Substitutions in a nanobody designed against Sellimonas intestinalis sigma-70

The starting design was a 114-residue nanobody set against a mostly helical patch of RNA polymerase subunit sigma-70 from Sellimonas intestinalis. All structures and binding effects here were computed, and none were measured. Numbering runs sequentially along each chain, with no antibody scheme.

Target, possibly a single domain: MDKKILEDYIDACEFIKETEAEIKKLEMKKRFVQDKVRGSNPDWPYEERSFSLGGSVETAADAFTLAREKRILEEQRKVASDLKLGVEEWMKEIPFRMQRIIRYKFFNRLSWEEVAMLMGQKCTAGSVRMEYQRFMEEN

Starting nanobody: QVQLVETGGGLVQPGGSLRLSCTASGFTISDDAMTWYRQAPGKQRELVAVILGGDGNTNYTDSVRGRFTISRDNTKNMVYLQMNSLKPEDTAVYYCNVNVYDSWGQGTQVTVSS

Computed backbone of the complex, before any changes:
């Protein structure tokens, strides 16, 4: 195991964020289409069939895309979980101080300022980030 | 859906105490780090306290250490900030936050004034 497992885990988490953003975008689009169909539905009669058909086709395509993105997200979360286990095994081989920094920053997803607060009074966000970067460059 | 609601703010005299509460819904707080921040008028938001998931290790910014205590009640899904020996410089809007979900409450005002 080497440091690449941590880099892979970090990238996997970024992919999850991107997929979550796409799902949110698709869910907002679905709401907009549904609101237009309801607000545009006059009383009567053959235009309603044409409008519903057009709306149904667009909504069905969007629903398929949304379902696919949700399945992709599920797989991405499984991959990230497996990578995290690998990161934990790799961390057994590094100094305990760096293990704490990595857990705070990447497992607990704290800011560098929050990590510095937890590491002690003489740490700053910049100093802790540099300590991590220096470690990753030398190992 | 993840939501955080802060309560317990108010007007208090210097030397007084308040207890802030943060009610979480849509997730279980015992597994996640929870943070209190505050923002005074015209200033940047600053970190106040953190409680980690699991072991519940805590830490505080220097200006509140010894006066503030962060805690949680997993059965009620709540995080607390007990604030003792309040000073005028503690006047701010206080927010709770859970970084994993990038979620914030709407804040509760604490005013320390004679």
């Amino acid at each position: 195991m080497d440091k690449k497992i941590l880099e892979d885990y970090i990238d996997a988490c970024e992919f999850i964020k991107e997929t979550e953003a796409e799902i949110k975008k698709l869910e907002m689009k679905k709401r907009f289409v549904q609101d237009k169909v309801r607000g545009s539905n006059p009383d009567w009669p053959y235009e309603e069939r044409s409008f519903s058909l057009g709306g149904s086709v667009e909504t069905a395509a969007d629903a398929f895309t949304l379902a696919r993105e949700k399945r992709i997200l599920e797989e991405q979360r499984k991959v990230a979980s497996d990578l995290k286990l690998g990161v934990e095994e790799w961390m057994k081989e590094i100094p305990f101080r760096m293990q704490r920094i990595i857990r705070y920053k990447f497992f607990n997803r704290l800011s560098w300022e929050e990590v510095a607060m937890l590491m002690g009074q003489k740490c700053t966000a910049g100093s802790v980030r540099m300590e991590y970067q220096r470690f990753m460059e030398e190992n | 859906q993840v939501q955080l609601v802060e309560t317990g703010g108010g007007l208090v005299q210097p030397g007084g105490s308040l207890r802030l509460s943060c009610t979480a819904s849509g997730f279980t707080i015992s597994d996640d780090a929870m943070t209190w921040y505050r923002q005074a008028p015209g200033k940047q938001r600053e970190l106040v306290a953190v409680i980690l998931g699991g072991d519940g290790n805590t830490n505080y910014t220097d200006s509140v250490r010894g006066r503030f205590t962060i805690s949680r009640d997993n059965t009620k899904n709540m995080v607390y900030l007990q604030m003792n020996s309040l000073k005028p410089e503690d006047t701010a809007v206080y927010y709770c936050n859970v970084n994993v979900y990038d979620s914030w409450g709407q804040g509760t005002q604490v005013t320390v004034s004679s």

The binder's framework Y37 and CDR3 N99 hydrogen-bonded to target E114, while framework L47 lay against target E114 and M117. In CDR2, V50 and N59 covered target M117 and L118, N59 also hydrogen-bonded to the M117 backbone, and L52 met target Y104. At the edges, binder V100 rested on target R109 and binder D62 hydrogen-bonded to target Q121.

The first candidate, N59T in CDR2, was predicted to impair binding. It could not be placed reliably on the target, so its contacts are unknown. Threonine is shorter than asparagine and may have failed to reach the backbone of target M117.

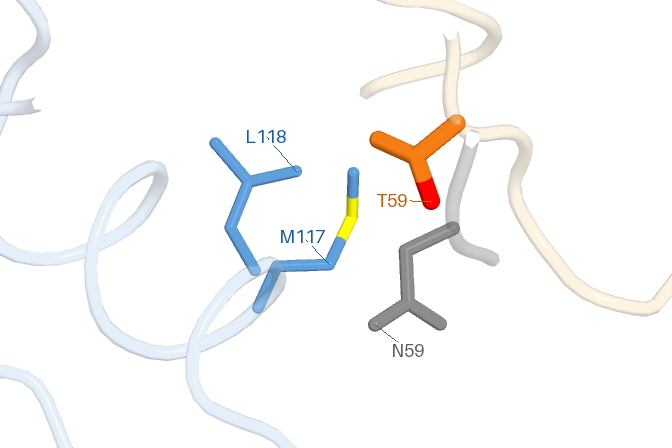
N59T near target M117 and L118, with the old side chain gray, the new one orange and target residues blue. The close-ups each come from a single predicted structure, whose polar contacts are dashed; the text goes by what most predictions agree on, which may be fewer bonds.

Combining L52W in CDR2 with N99H in CDR3 was predicted to impair binding severely. No dependable pose emerged. Larger rings might have crowded target Y104 or disturbed the hydrogen bond to target E114, but neither substitution could be blamed individually.

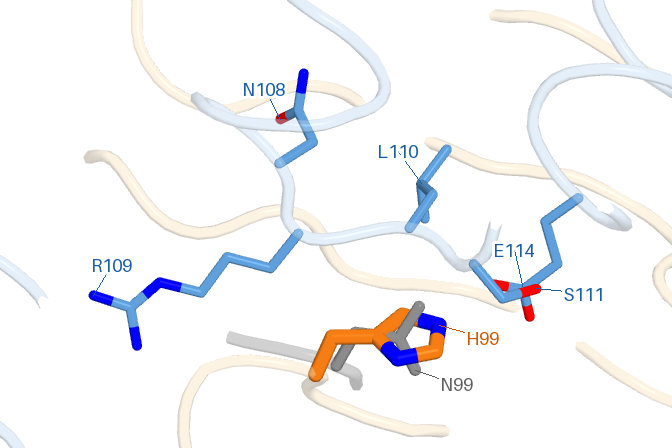
N99H beside target N108 through S111 and E114.

N99P alone was predicted to improve binding and became the current lead. Position 99 gave up its hydrogen bond to target E114 and settled against L110 in the target's loop, while binder T35 gained contact with target E114 and binder L47 with target E113. Proline's compact, nonpolar ring plausibly suited the leucine and stiffened CDR3.

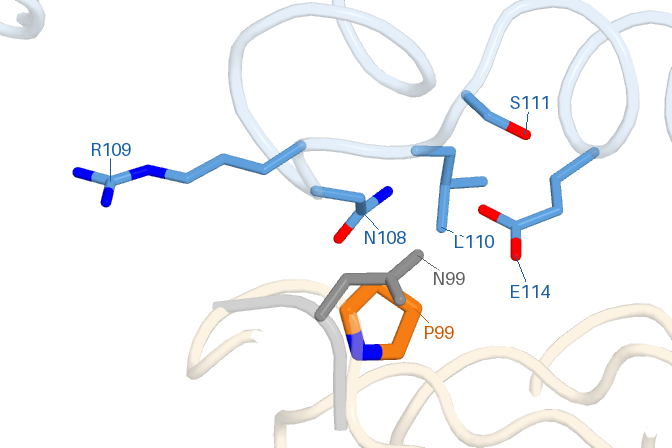
N99P with target N108 through S111 and E114.

With P99V, binding was predicted to be impaired. Valine kept the contact with target L110 and added R109, and binder L52 reached target N108. These gains did not explain the result, which may reflect the loss of proline's backbone constraint.

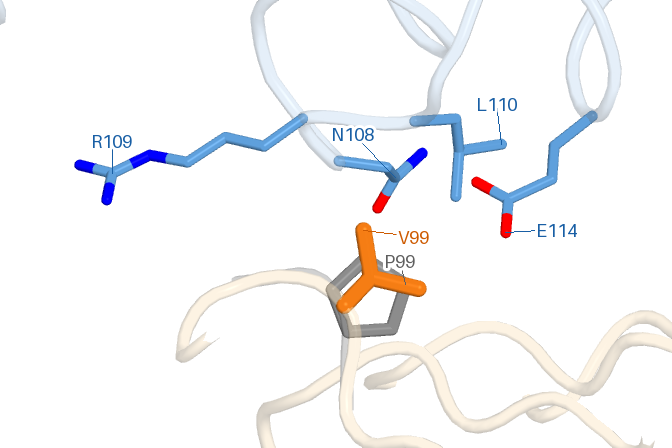
P99V among target N108, R109, L110 and E114.

N57P in CDR2 was predicted to improve binding, and it joined P99 in the current lead. Both asparagine and proline only grazed target Y104 and L118, so the contacts offered no explanation. An effect on loop shape was possible.

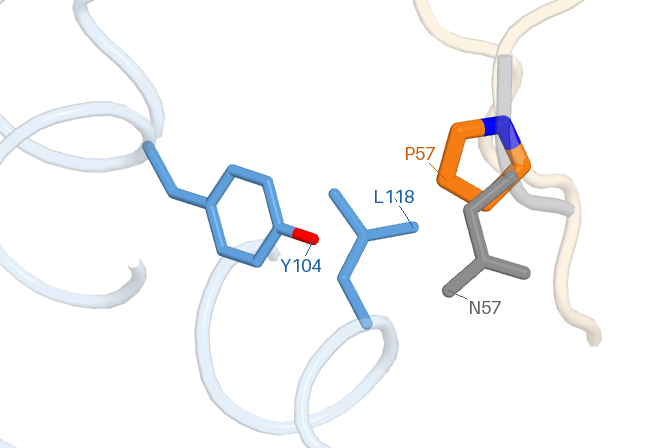
N57P next to target Y104 and L118.

The pair L52A in CDR2 and V100R in CDR3 was predicted to improve binding, and both were carried forward. Alanine preserved leucine's contacts with target Y104 and L118 with less bulk. Valine had lain against target N108 and R109, its backbone hydrogen-bonded to R109. Arginine instead reached target I10, formed a salt bridge with target E14 and made a backbone-to-backbone hydrogen bond with target N108. In CDR1, the D31 backbone also bonded to target N108, and A33 met target L110. The gain could not be divided between the two substitutions.

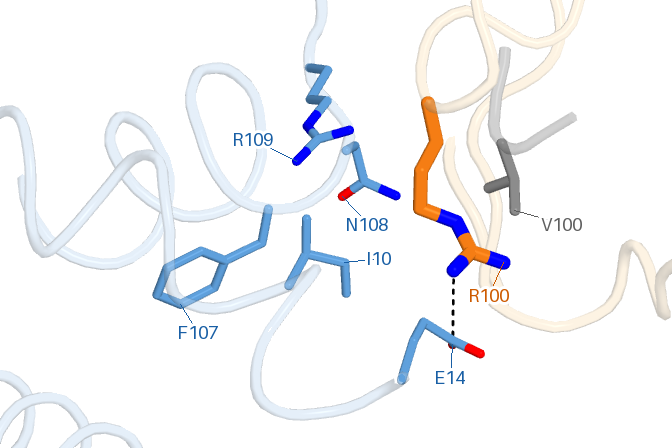
V100R with target I10, E14, F107, N108 and R109.

D32N in CDR1 left predicted binding about the same and was not kept. Either side chain merely brushed target N108, so the charge seemed unimportant. A backbone hydrogen bond to N108 shifted from binder D31 to A33, and binder R100 came to rest against N108.

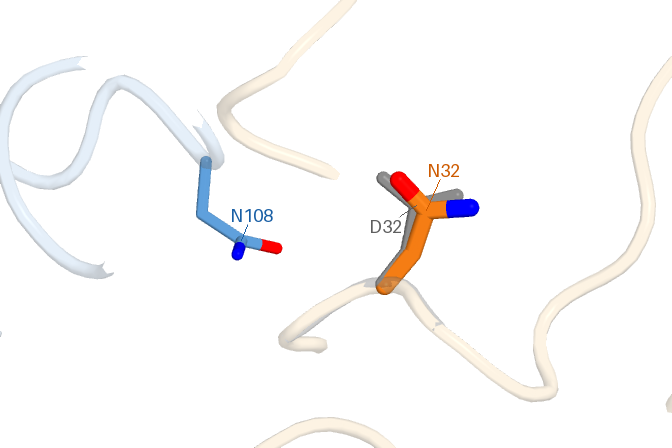
D32N near target N108, with the old binder overlaid on the new pose.

For I29V, also in CDR1, the prediction was essentially unchanged, and the current lead stayed. Neither residue touched the target consistently. Binder D31 lost its bond to target N108 and binder R100 approached the similarly charged target K84, apparently at little cost.

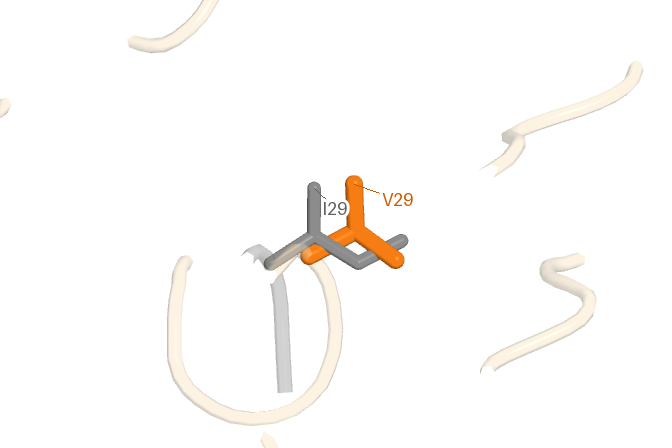
I29V, with the old binder overlaid on the new pose and no target residue close enough to draw.

P99Y was predicted to impair binding greatly. The model found no trustworthy placement for this candidate. A tyrosine ring was probably too large for the space proline occupied beside target L110.

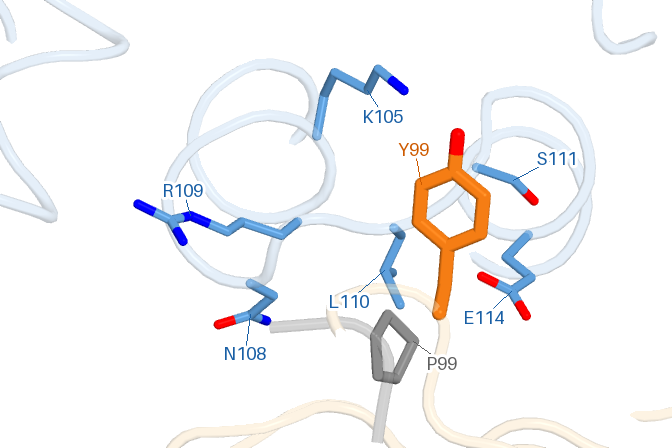
P99Y with target K105, N108 through S111 and E114.

N59I was predicted to impair binding sharply, with no reliable pose to inspect. Isoleucine's side chain cannot donate asparagine's hydrogen bond to the target M117 backbone. Together with the threonine result, this suggested that the amide's reach and polarity mattered, or that branching near the backbone fitted poorly.

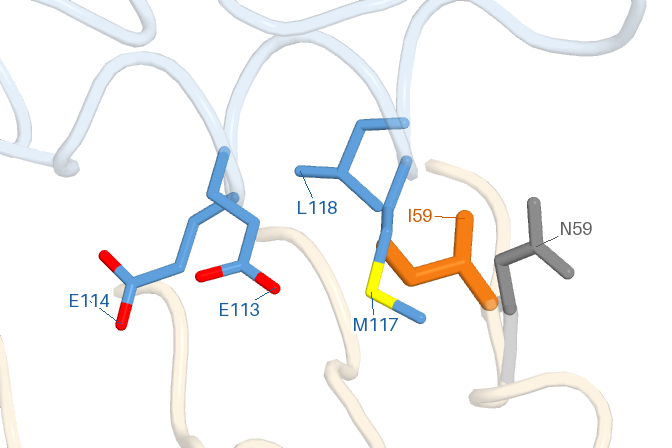
N59I overlaid on the earlier design's pose, with target E113, E114, M117 and L118.

The next candidate, P99L, was predicted to impair binding heavily. Its position on the target was uncertain. Leucine could in principle have matched proline's nonpolar contact with target L110, so hydrophobicity alone seemed insufficient here.

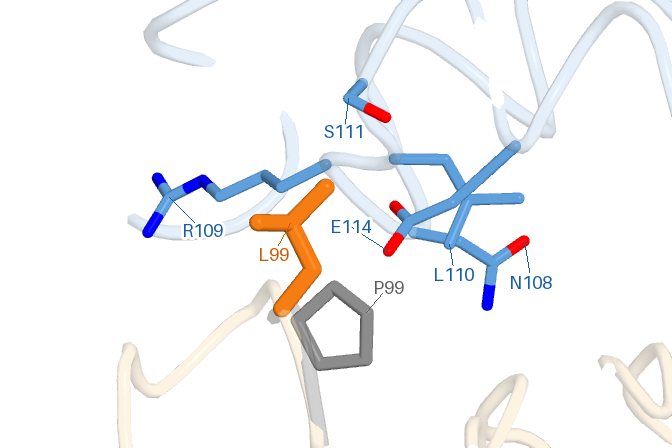
P99L overlaid on the earlier design's pose, with target N108 through S111 and E114.

The reversion P57N made little difference to predicted binding, and proline stayed. Where proline had skimmed the surface, asparagine hydrogen-bonded to target Y104 and leaned on L118. Binder D55 also bonded to target Y104, and binder G53 to target N108, but binder D31 and R100 lost their backbone bonds to N108. These changes may have offset each other, and proline's earlier advantage seemed to depend on its surroundings.

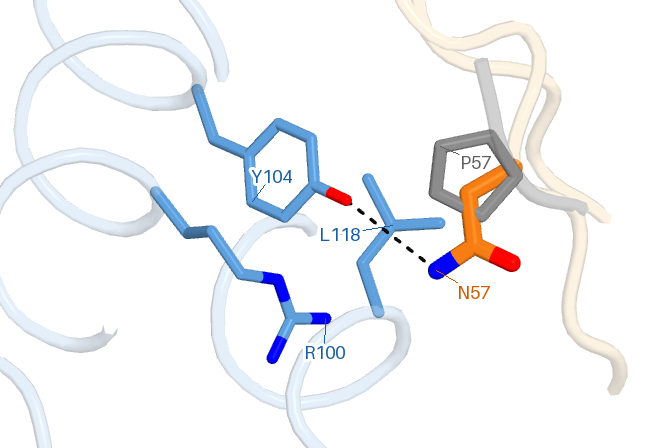
P57N near the target's R100, Y104 and L118, with the old binder overlaid on the new pose.

T35V in CDR1 together with N97A in CDR3 was predicted to leave binding much as it was, and neither was adopted. Valine sat against target E114 as the similarly shaped threonine had, suggesting that the hydroxyl was dispensable. Alanine lost asparagine's faint contact with E114, and binder D31 lost its bond to target N108.

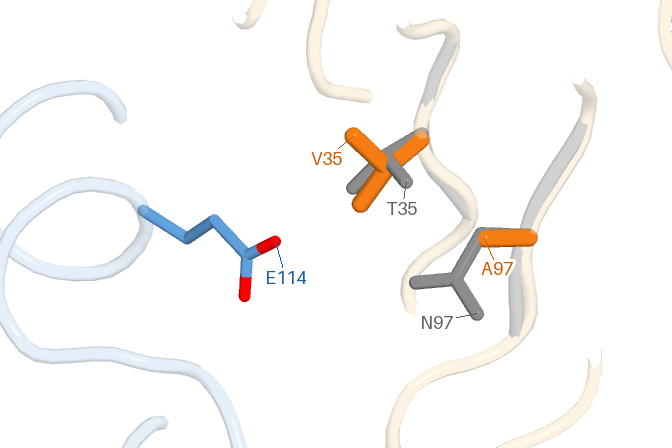
T35V and N97A near target E114, with the old binder overlaid on the new pose.

P99W was predicted to impair binding drastically. Tryptophan lay against target R109 instead of L110, and the backbone bonds from binder D31 and R100 to target N108 disappeared. Its bulk probably pushed the binder's loops away from their seat.

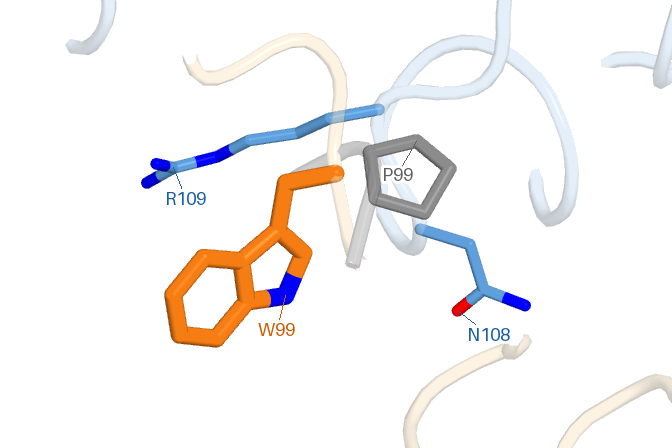
P99W beside target N108 and R109, with the old binder overlaid on the new pose.

A52Y in CDR2 was predicted to impair binding. Tyrosine retained alanine's contacts with target Y104 and L118, and it also touched and hydrogen-bonded to target N108. The contacts did not account for the decline, though the large ring may have been a strained fit.

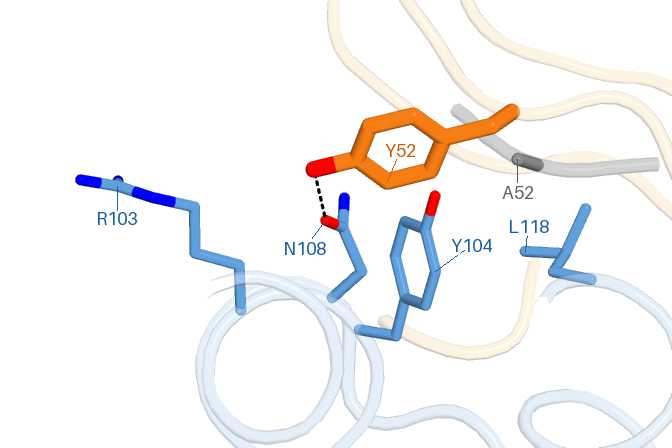
A52Y among target R103, Y104, N108 and L118.

T35E in CDR1 was also predicted to impair binding. It replaced a neutral contact with a negative charge next to target E114, making repulsion the likely cause. Binder L47 lost contact with target E113 and E114, and binder R100 neared target K84. The backbone bond to target N108 moved from binder D31 to A33, and binder P57 settled against target L118.

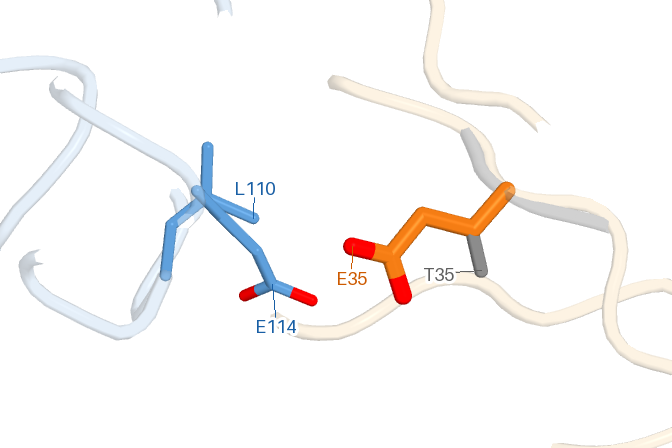
T35E near target L110 and E114, with the old binder overlaid on the new pose.

R100T in CDR3 had no appreciable effect on predicted binding, so arginine stayed. Threonine lost the contact with target I10 and the salt bridge to target E14. It kept the backbone-to-backbone bond with target N108, added a side-chain bond to that backbone and bonded through its own backbone to target R109. Gripping this loop apparently could stand in for the salt bridge.

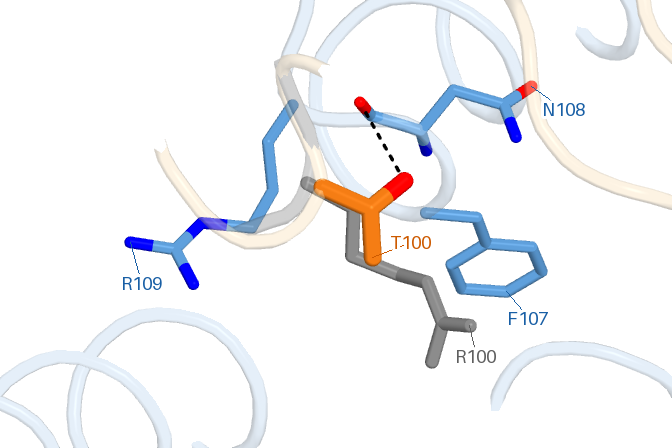
R100T with target F107, N108 and R109, with the old binder overlaid on the new pose.

The best design overall carried L52A, N57P, N99P and V100R. It was predicted to bind far better than the start, with moderate confidence in the modelled interface.

Final nanobody: QVQLVETGGGLVQPGGSLRLSCTASGFTISDDAMTWYRQAPGKQRELVAVIAGGDGPTNYTDSVRGRFTISRDNTKNMVYLQMNSLKPEDTAVYYCNVPRYDSWGQGTQVTVSS

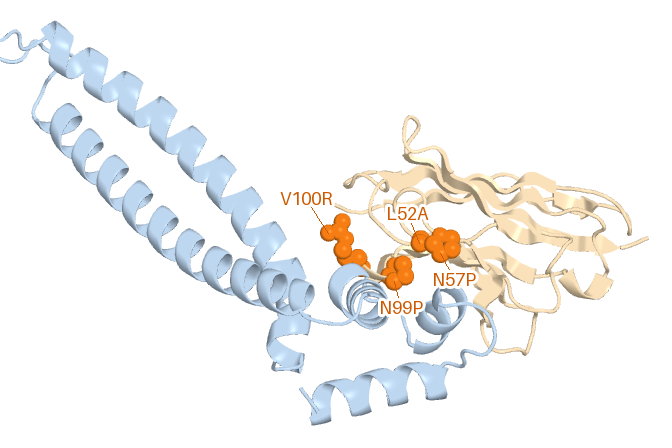
The final complex, with the target pale blue, the binder pale orange and side chains that differ from the start as orange spheres.

For this target, the predictions favored a binder covering the helical surface at E113, E114, M117 and L118 while holding the N108 to L110 loop. Binder Y37, L47 and V50 provided much of the helical contact, though they were never varied. The clearest preferences were for proline at binder position 99, against target L110, and asparagine at 59, bonded to the target M117 backbone.

Binder position 52 did well with alanine beside target Y104 and L118, and position 35 accepted small, neutral threonine or valine beside target E114. Position 100 could be arginine or threonine, both bonding backbone to backbone with target N108. Positions 29, 32, 57 and 97 tolerated the changes tried on the final design. The predictions argued against valine, leucine or aromatic rings at 99, threonine or isoleucine at 59, tyrosine at 52 and a negative charge at 35.